User: The target is ribosomal subunit interface protein.

Target sequence: MQVIVESKNLEVTKAIREFAEKQARKLSKLSGRITRIRLFLETIPKKRNDPHANTVTYEVEVPGKNVVITSKAVDMYEAIVAATNTAARRMRKQFEKKITKRRSKIEEE

Starting binder sequence: MIRSILTLAGKEFEIILDDDEIAKKVQIDENHVMEIFFILDTITVLVTDKNDDIKAEFEIELSDEGEIFRHDFTMKYNGKKTPGQIEVQVINQ

Modelled complex:
């Protein structure tokens, strides 16, 4: 699985880029079908405390389709986490048919 | 609920994430922020500075209710190696 982190703004630091890559790589544990994740990080520097100041866009590539998620937050670390959680929720939904077939597992344990 | 307590330089900083929250933060001082994130059954705690540098980072997988994780650490805090502790617990109330 390939992870690419891109930024259009010079204020995105190395620490932020490394954090973003680390979070994105966690998605591989949800599905072995993911081939590439591309993140786009954008910041609007003029607005302190603006809940839309930081944008993270996830492009999650699986065979046959791409899933695109965008999240915004006042803080880039928060935006990365929000986008990653949304992507995780979308990936789980795509594999939900396996979860449905495991309902018989509920009977004891 | 996830409760995180950071002890640093003799002071305590607490963040409680409610069940529907994925991120929350508190200001430690004018130059440092403590943040807690919940992602993929993993709790991440960061201490960052005003330049967005990560001064401390913890990733913690918690099982169900009542389990407490405690980690002692050191970080450079205001130019000085400073001991601290992070405590993280899942609270069901």
């Amino acid at each position: 699985m390939q992870v690419i982190v891109e930024s259009k703004n010079l204020e995105v630091t190395k620490a932020i880029r490394e954090f973003a890559e680390k979070q994105a790589r966690k998605l591989s544990k949800l599905s072995g079908r993911i081939t590439r994740i591309r993140l786009f990080l954008e910041t609007i520097p003029k607005k302190r405390n603006d809940p839309h100041a930081n944008t993270v866009t996830y492009e999650v590539e699986v065979p046959g389709k791409n899933v695109v998620i965008t999240s915004k937050a006042v803080d880039m670390y928060e935006a990365i986490v929000a986008a990653t959680n949304t992507a995780a929720r979308r990936m789980r939904k795509q594999f939900e048919k396996k979860i449905t077939k495991r309902r018989s597992k509920i009977e004891e344990e | 609920m996830i409760r995180s307590i950071l002890t640093l330089a003799g002071k305590e900083f607490e963040i409680i994430l409610d069940d529907d929250e994925i991120a929350k933060k508190v200001q430690i001082d004018e130059n440092h922020v403590m943040e807690i994130f919940f992602i993929l059954d993993t709790i991440t705690v960061l201490v960052t500075d005003k330049n967005d540098d990560i001064k401390a980072e913890f990733e913690i997988e918690l099982s169900d209710e009542g389990e407490i994780f405690r980690h002692d650490f050191t970080m450079k805090y205001n130019g000085k190696k400073t001991p601290g502790q992070i405590e993280v617990q899942v609270i069901n109330q």

Advisor: All structures and binding effects here are computed by a model rather than measured.

User: What does D53P do to the starting binder?

Advisor: It is predicted to be harmful, so the starting design remains the template. Binder Asp53 has no consistent target contact, yet with proline the model cannot place the binder reliably. Lost contacts don't explain this; proline may distort the loop holding binder Asp52 and Ile54, which both touch the target.

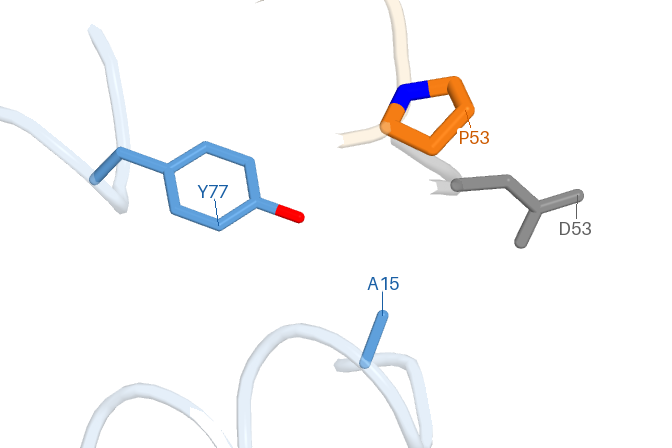
D53P near target Ala15 and Tyr77, with the old side chain gray, the new one orange and target residues blue. Here and below, any dashes link polar atoms that lie close in one sampled model; the discussion ignores those that don't recur across predictions.

User: What about I39Q?

Advisor: Predicted affinity falls, and the replacement is dropped. Binder Ile39, on a strand, rests against target Thr84, whereas the glutamine variant has no dependable bound structure. A longer, flexible polar side chain may fit this spot less well than a compact, branched one.

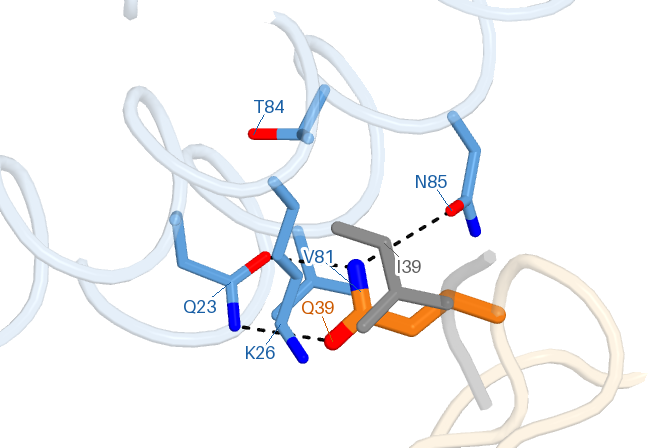
I39Q with target Gln23, Lys26, Val81, Thr84 and Asn85.

User: And F37W, E57D and E59Q together?

Advisor: They are predicted to be very damaging and are not kept. Binder Phe37 nestles among target Phe19, Tyr77, Glu78 and Val81, while binder Glu57 and Glu59 form salt bridges with target Lys22 and Lys26. The variant's placement is uncertain. Extra ring bulk, a shorter acid or a lost charge could each contribute.

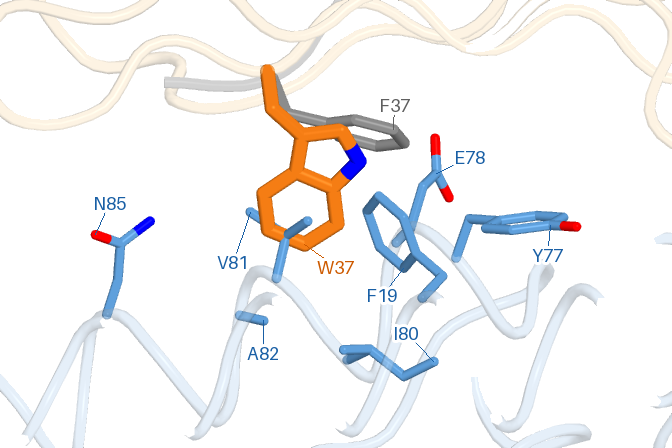
F37W, laid onto the earlier design's pose, with target Phe19, Tyr77, Glu78, Val81 and Asn85.

User: How do F38H, L40G and D52N fare?

Advisor: The predicted effect is strongly negative, leaving the template unchanged. Binder Phe38 only grazes target Asn85, but binder Leu40 lies against target Lys26, Leu27, Leu30 and Ala88. Binder Asp52 touches target Ile16 and makes a backbone hydrogen bond to Tyr77. No reliable complex emerges for the variant. Losing the leucine side chain is a plausible cause, though it isn't isolated here.

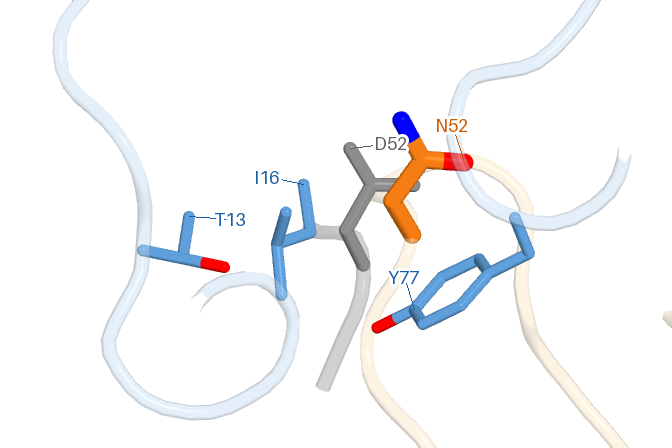
D52N with target Thr13, Ile16 and Tyr77.

User: What happens with L46F?

Advisor: It is expected to hurt badly and is discarded. Binder Leu46 sits on a strand against target Phe19 and Tyr77; with phenylalanine, the binding arrangement becomes doubtful. The hydrophobic character is preserved, so the larger, rigid ring probably has the wrong shape for this space.

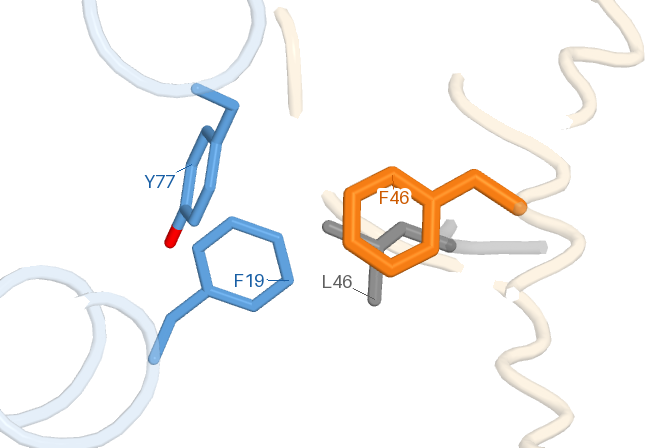
L46F with target Phe19 and Tyr77.

User: And E59K?

Advisor: Predicted affinity falls sharply, so glutamate stays. Binder Glu59 pairs with target Lys26, and the lysine variant cannot be positioned with confidence. Reversing the charge likely turns attraction into repulsion on a lysine-rich stretch of target helix.

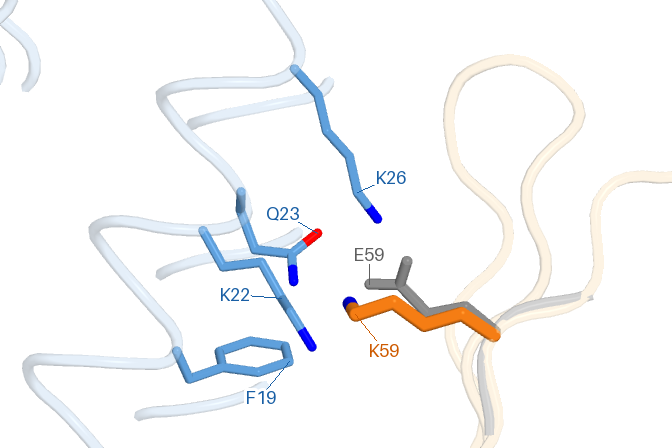
E59K, laid onto the earlier design's pose, with target Phe19, Lys22, Gln23 and Lys26.

User: What is the effect of L40A?

Advisor: It is predicted to be very harmful and is set aside. Leucine reaches from a binder loop to target Lys26, Leu27, Leu30 and Ala88, while alanine yields no trustworthy complex. This lone replacement suggests that the leucine is a hydrophobic anchor, filling space that a methyl group cannot.

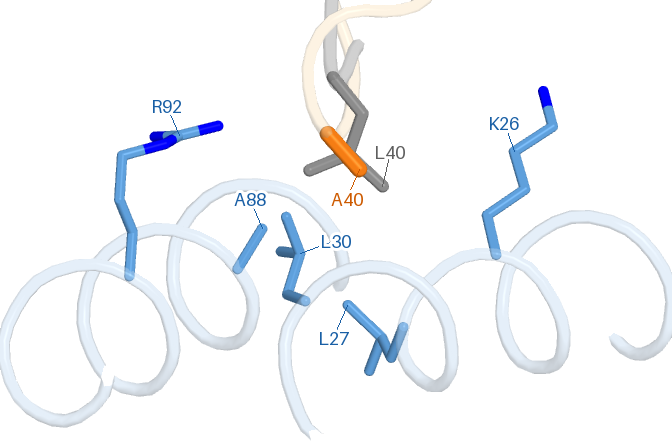
L40A with target Lys26, Leu27, Leu30, Ala88 and Arg92.

User: How about E35R?

Advisor: It is predicted to be advantageous, and this variant becomes the template. Binder Glu35 sits close to target Asp75, acid beside acid. Arginine forms a salt bridge there and leans on target Tyr77, so relief of repulsion probably contributes. Binder Lys25 also pairs with Asp75, and binder Ile39 meets target Gln23. The variant prevails despite losing the binder Leu46 contact with target Phe19, plus the Asp52 backbone bond and Ile54 contact with target Tyr77.

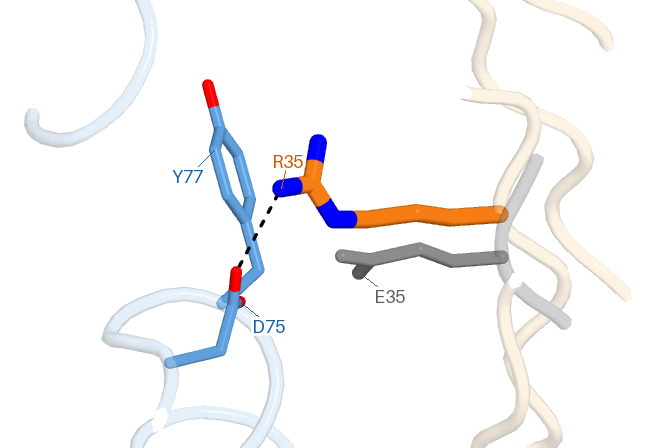
E35R with target Asp75 and Tyr77.

User: What do F37I, L40Y and E59D do?

Advisor: Together they are expected to hurt severely, so none is retained. They remove the binder's ring beside target Phe19, Tyr77 and Val81, put a bulky ring at the anchor by target Leu27 and Leu30, and shorten the acid facing target Lys26. The model finds no convincing placement, and the blame cannot be divided.

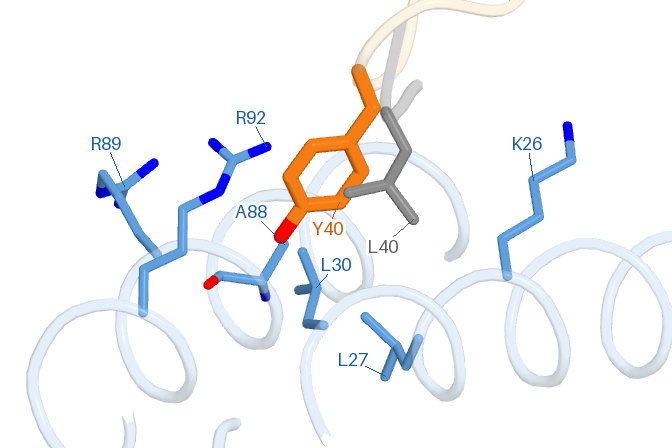
L40Y, laid onto the earlier design's pose, with target Lys26, Leu27, Leu30, Ala88, Arg89 and Arg92.

User: And R35K?

Advisor: It is predicted to be tolerated, with no clear gain, so the template keeps arginine. Lysine preserves the salt bridge to target Asp75 but loses the contact with target Tyr77. Meanwhile, binder Ala23 meets target Glu78, Leu46 regains target Phe19, and the Asp52 backbone bond returns. Either positive side chain seems to suit this position.

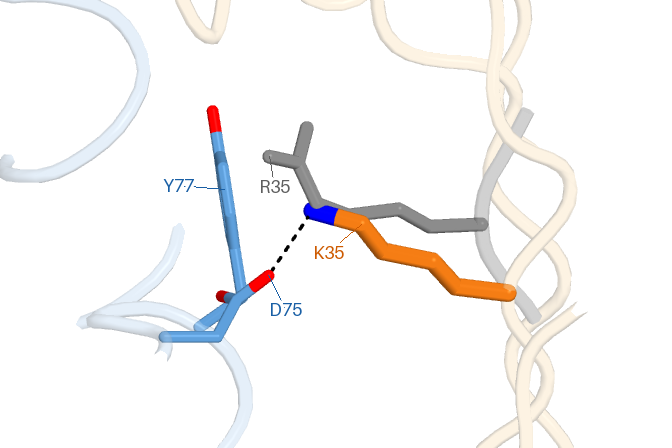
R35K with target Asp75 and Tyr77.

User: What about I39E?

Advisor: The predicted effect is strongly negative, and isoleucine stays. In this template, binder Ile39 touches target Gln23, Val81 and Thr84; glutamate leaves the complex poorly defined. As with glutamine, the long side chain may fit badly, and partly burying a charge could add a further cost.

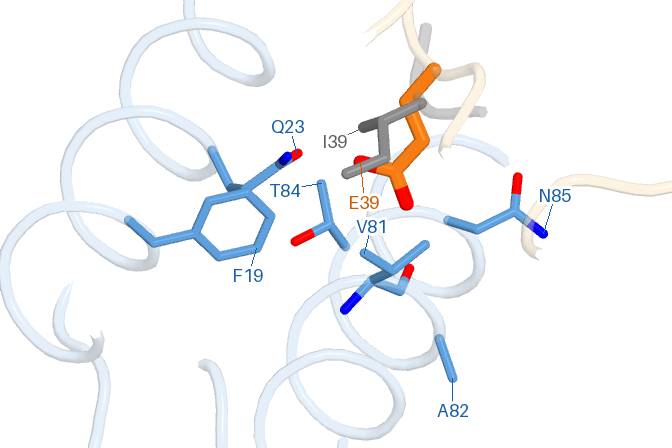
I39E with target Phe19, Gln23, Val81, Ala82, Thr84 and Asn85.

User: How does a variant with V33T, R35S and D52G compare?

Advisor: It is predicted to be harmless but no better, and is not adopted. Binder position 33 stays out of contact, and Ser35 gives up target Asp75 and Tyr77. Binder Asp52, which in this template hydrogen-bonds to target Thr13 and Tyr77, becomes a glycine with just a backbone bond to Tyr77. Binder Leu46 and Ile54 regain target Phe19 and Tyr77, respectively, while binder Ile22 loses target Val81 and Ala82. Gains and losses may cancel, or removing the original acid at 35 may matter more than making a salt bridge.

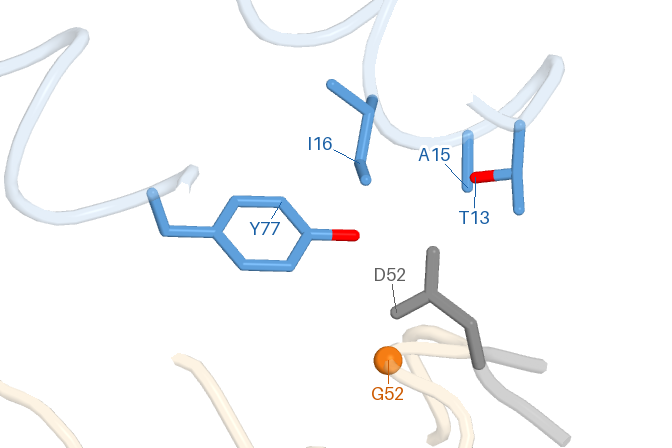
D52G with target Thr13, Ala15, Ile16 and Tyr77.

User: And L40G, E57W and E59F?

Advisor: Predicted affinity falls steeply, and the template stands. The variant strips away the binder's leucine anchor and swaps the acids paired with target Lys22 and Lys26 for uncharged rings. No credible bound structure results. That fits the earlier losses at 40 and 59, but says little about 57 alone.

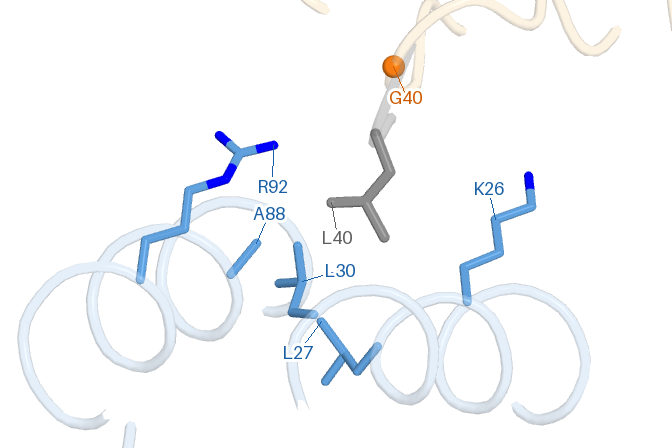
L40G, laid onto the earlier design's pose, with target Lys26, Leu27, Leu30, Ala88 and Arg92.

User: What does D52A do?

Advisor: It is predicted to be helpful and joins Arg35 in the template. In place of aspartate's contacts with target Thr13 and Tyr77, alanine touches target Ile16 and bonds to Tyr77 through its backbone. Binder Leu46 recovers target Phe19, and binder Ile54 recovers target Tyr77. A small, uncharged side chain may let this loop settle better, which would outweigh the lost hydrogen bond to Thr13.

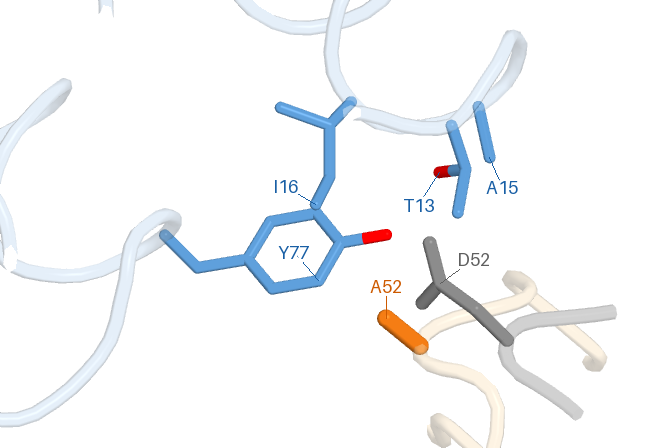
D52A with target Thr13, Ala15, Ile16 and Tyr77.

User: What about L40R, A52S and I54P?

Advisor: The combination is predicted to be damaging and is rejected. Binder Arg40 keeps target Leu30 and Ala88 but loses Lys26 and Leu27, and brings a positive charge near target Arg92. Binder Ser52 retains the backbone bond but loses target Ile16, and Pro54 holds target Ala15 but not Tyr77. Binder Leu46 and Thr48 also lose target Phe19 and Tyr77, respectively. New backbone bonds from binder Arg40 and Phe38 to target Asn85 apparently don't compensate.

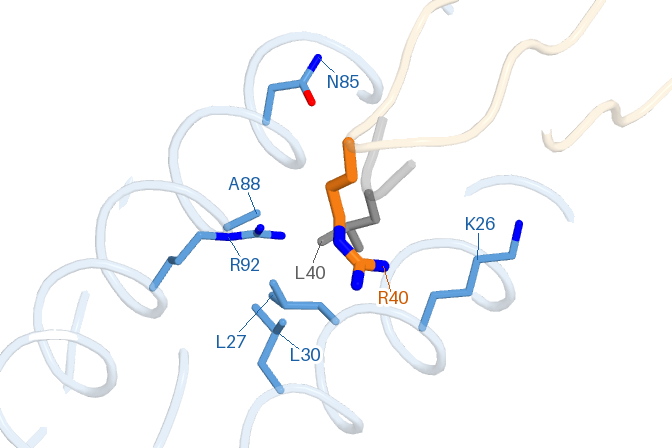
L40R with target Lys26, Leu27, Leu30, Asn85, Ala88 and Arg92.

User: And K25Y, D41E and T48I?

Advisor: They are expected to hurt, so the template is unchanged. Binder Lys25 forms salt bridges with target Asp75 and Glu78, whereas tyrosine makes no lasting contact. Binder position 41 still only brushes target Arg92, and 48 still touches target Tyr77. Binder Arg35 shifts off Tyr77 toward Asp75, and binder Ile54 gains target Phe19. The lost charge pairs are the likeliest cause, though they are not tested alone.

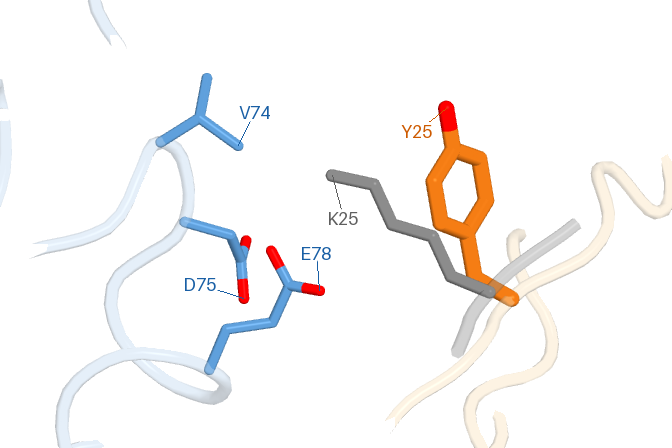
K25Y with target Val74, Asp75 and Glu78.

User: How do D18N, I22T and I39T fare?

Advisor: Predicted affinity rises, and all three enter the template. Binder position 18 is out of contact either way. Binder Ile22 rests on target Val81, Ala82 and Asn85, while threonine only skims Val81 and Asn85. Binder Thr39 keeps isoleucine's contacts with target Val81 and Thr84 and adds a hydrogen bond to target Gln23. Binder Phe38 gains a backbone bond to target Asn85. Threonine may suit 39 because it is branched like isoleucine yet offers a hydroxyl, but the credit belongs to the group.

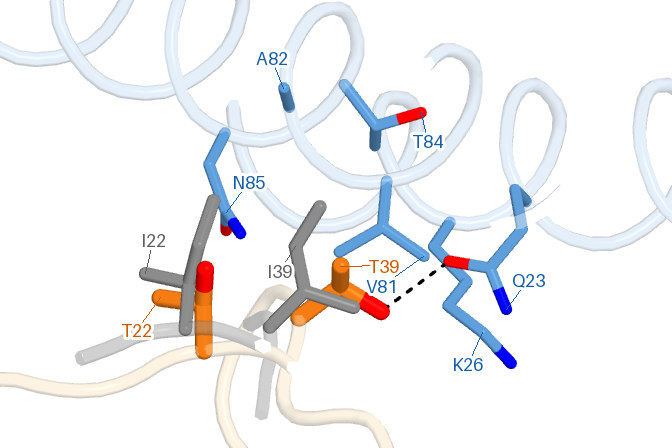
I39T and I22T with target Gln23, Lys26, Val81, Ala82, Thr84 and Asn85.

User: What happens with L40I, D41E and E59R?

Advisor: The predicted effect is negative, and they are left out. Binder Ile40 touches the same target residues as leucine, and position 41 has no stable contact before or after. Binder Arg59 trades the salt bridge with target Lys26 for a like-charge encounter. That is the probable cause, given E59K, although isoleucine could also fit less well.

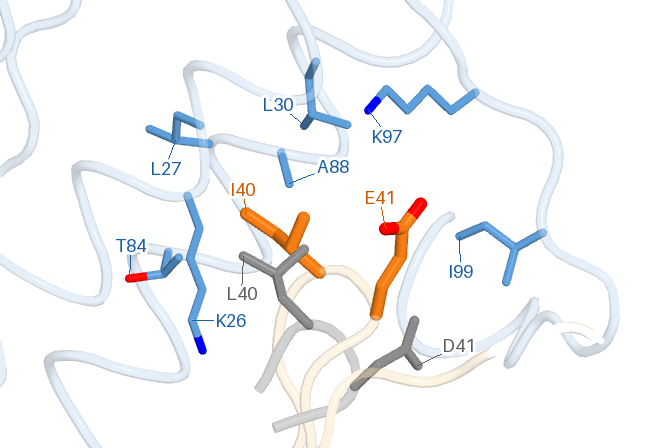
L40I and D41E with target Lys26, Leu27, Leu30, Thr84 and Ala88.

User: Which design is best overall?

Advisor: The template carrying D18N, I22T, E35R, I39T and D52A. Its predicted binding is far better than the starting design's, and its interface is modelled with confidence.

Final binder sequence: MIRSILTLAGKEFEIILNDDETAKKVQIDENHVMRIFFTLDTITVLVTDKNADIKAEFEIELSDEGEIFRHDFTMKYNGKKTPGQIEVQVINQ

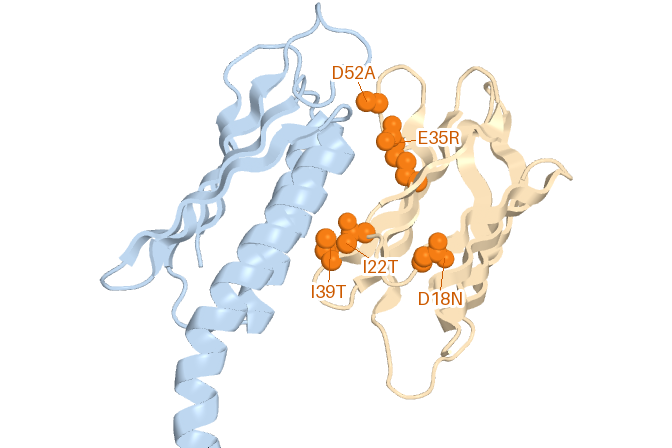
The final complex, with the target pale blue, the binder pale orange and side chains that differ from the start as orange spheres.

User: What does this target want from a binder?

Advisor: The predictions favor a closely fitted hydrophobic center flanked by matching charges. Binder Leu40 anchors against target Lys26, Leu27, Leu30 and Ala88, while binder Phe37 and Leu46 cover target Phe19 and Tyr77. Binder position 39 suits a compact, branched residue, with threonine able to bond to target Gln23. Alanine is favored at binder position 52, where the backbone engages target Tyr77, supported by binder Thr48 and Ile54.

On one flank, binder Glu57, Glu59 and Glu61 pair with target Lys22, Lys26 and Lys29, though the role of 61 is untested. On the other, binder Lys25 and arginine or lysine at 35 complement the target's acidic patch at Asp75 and Glu78.

In the binder, the predictions argue against shrinking Leu40, phenylalanine at 46, glutamine or glutamate at 39, proline at 53, an acid at 35 and a positive charge at 59.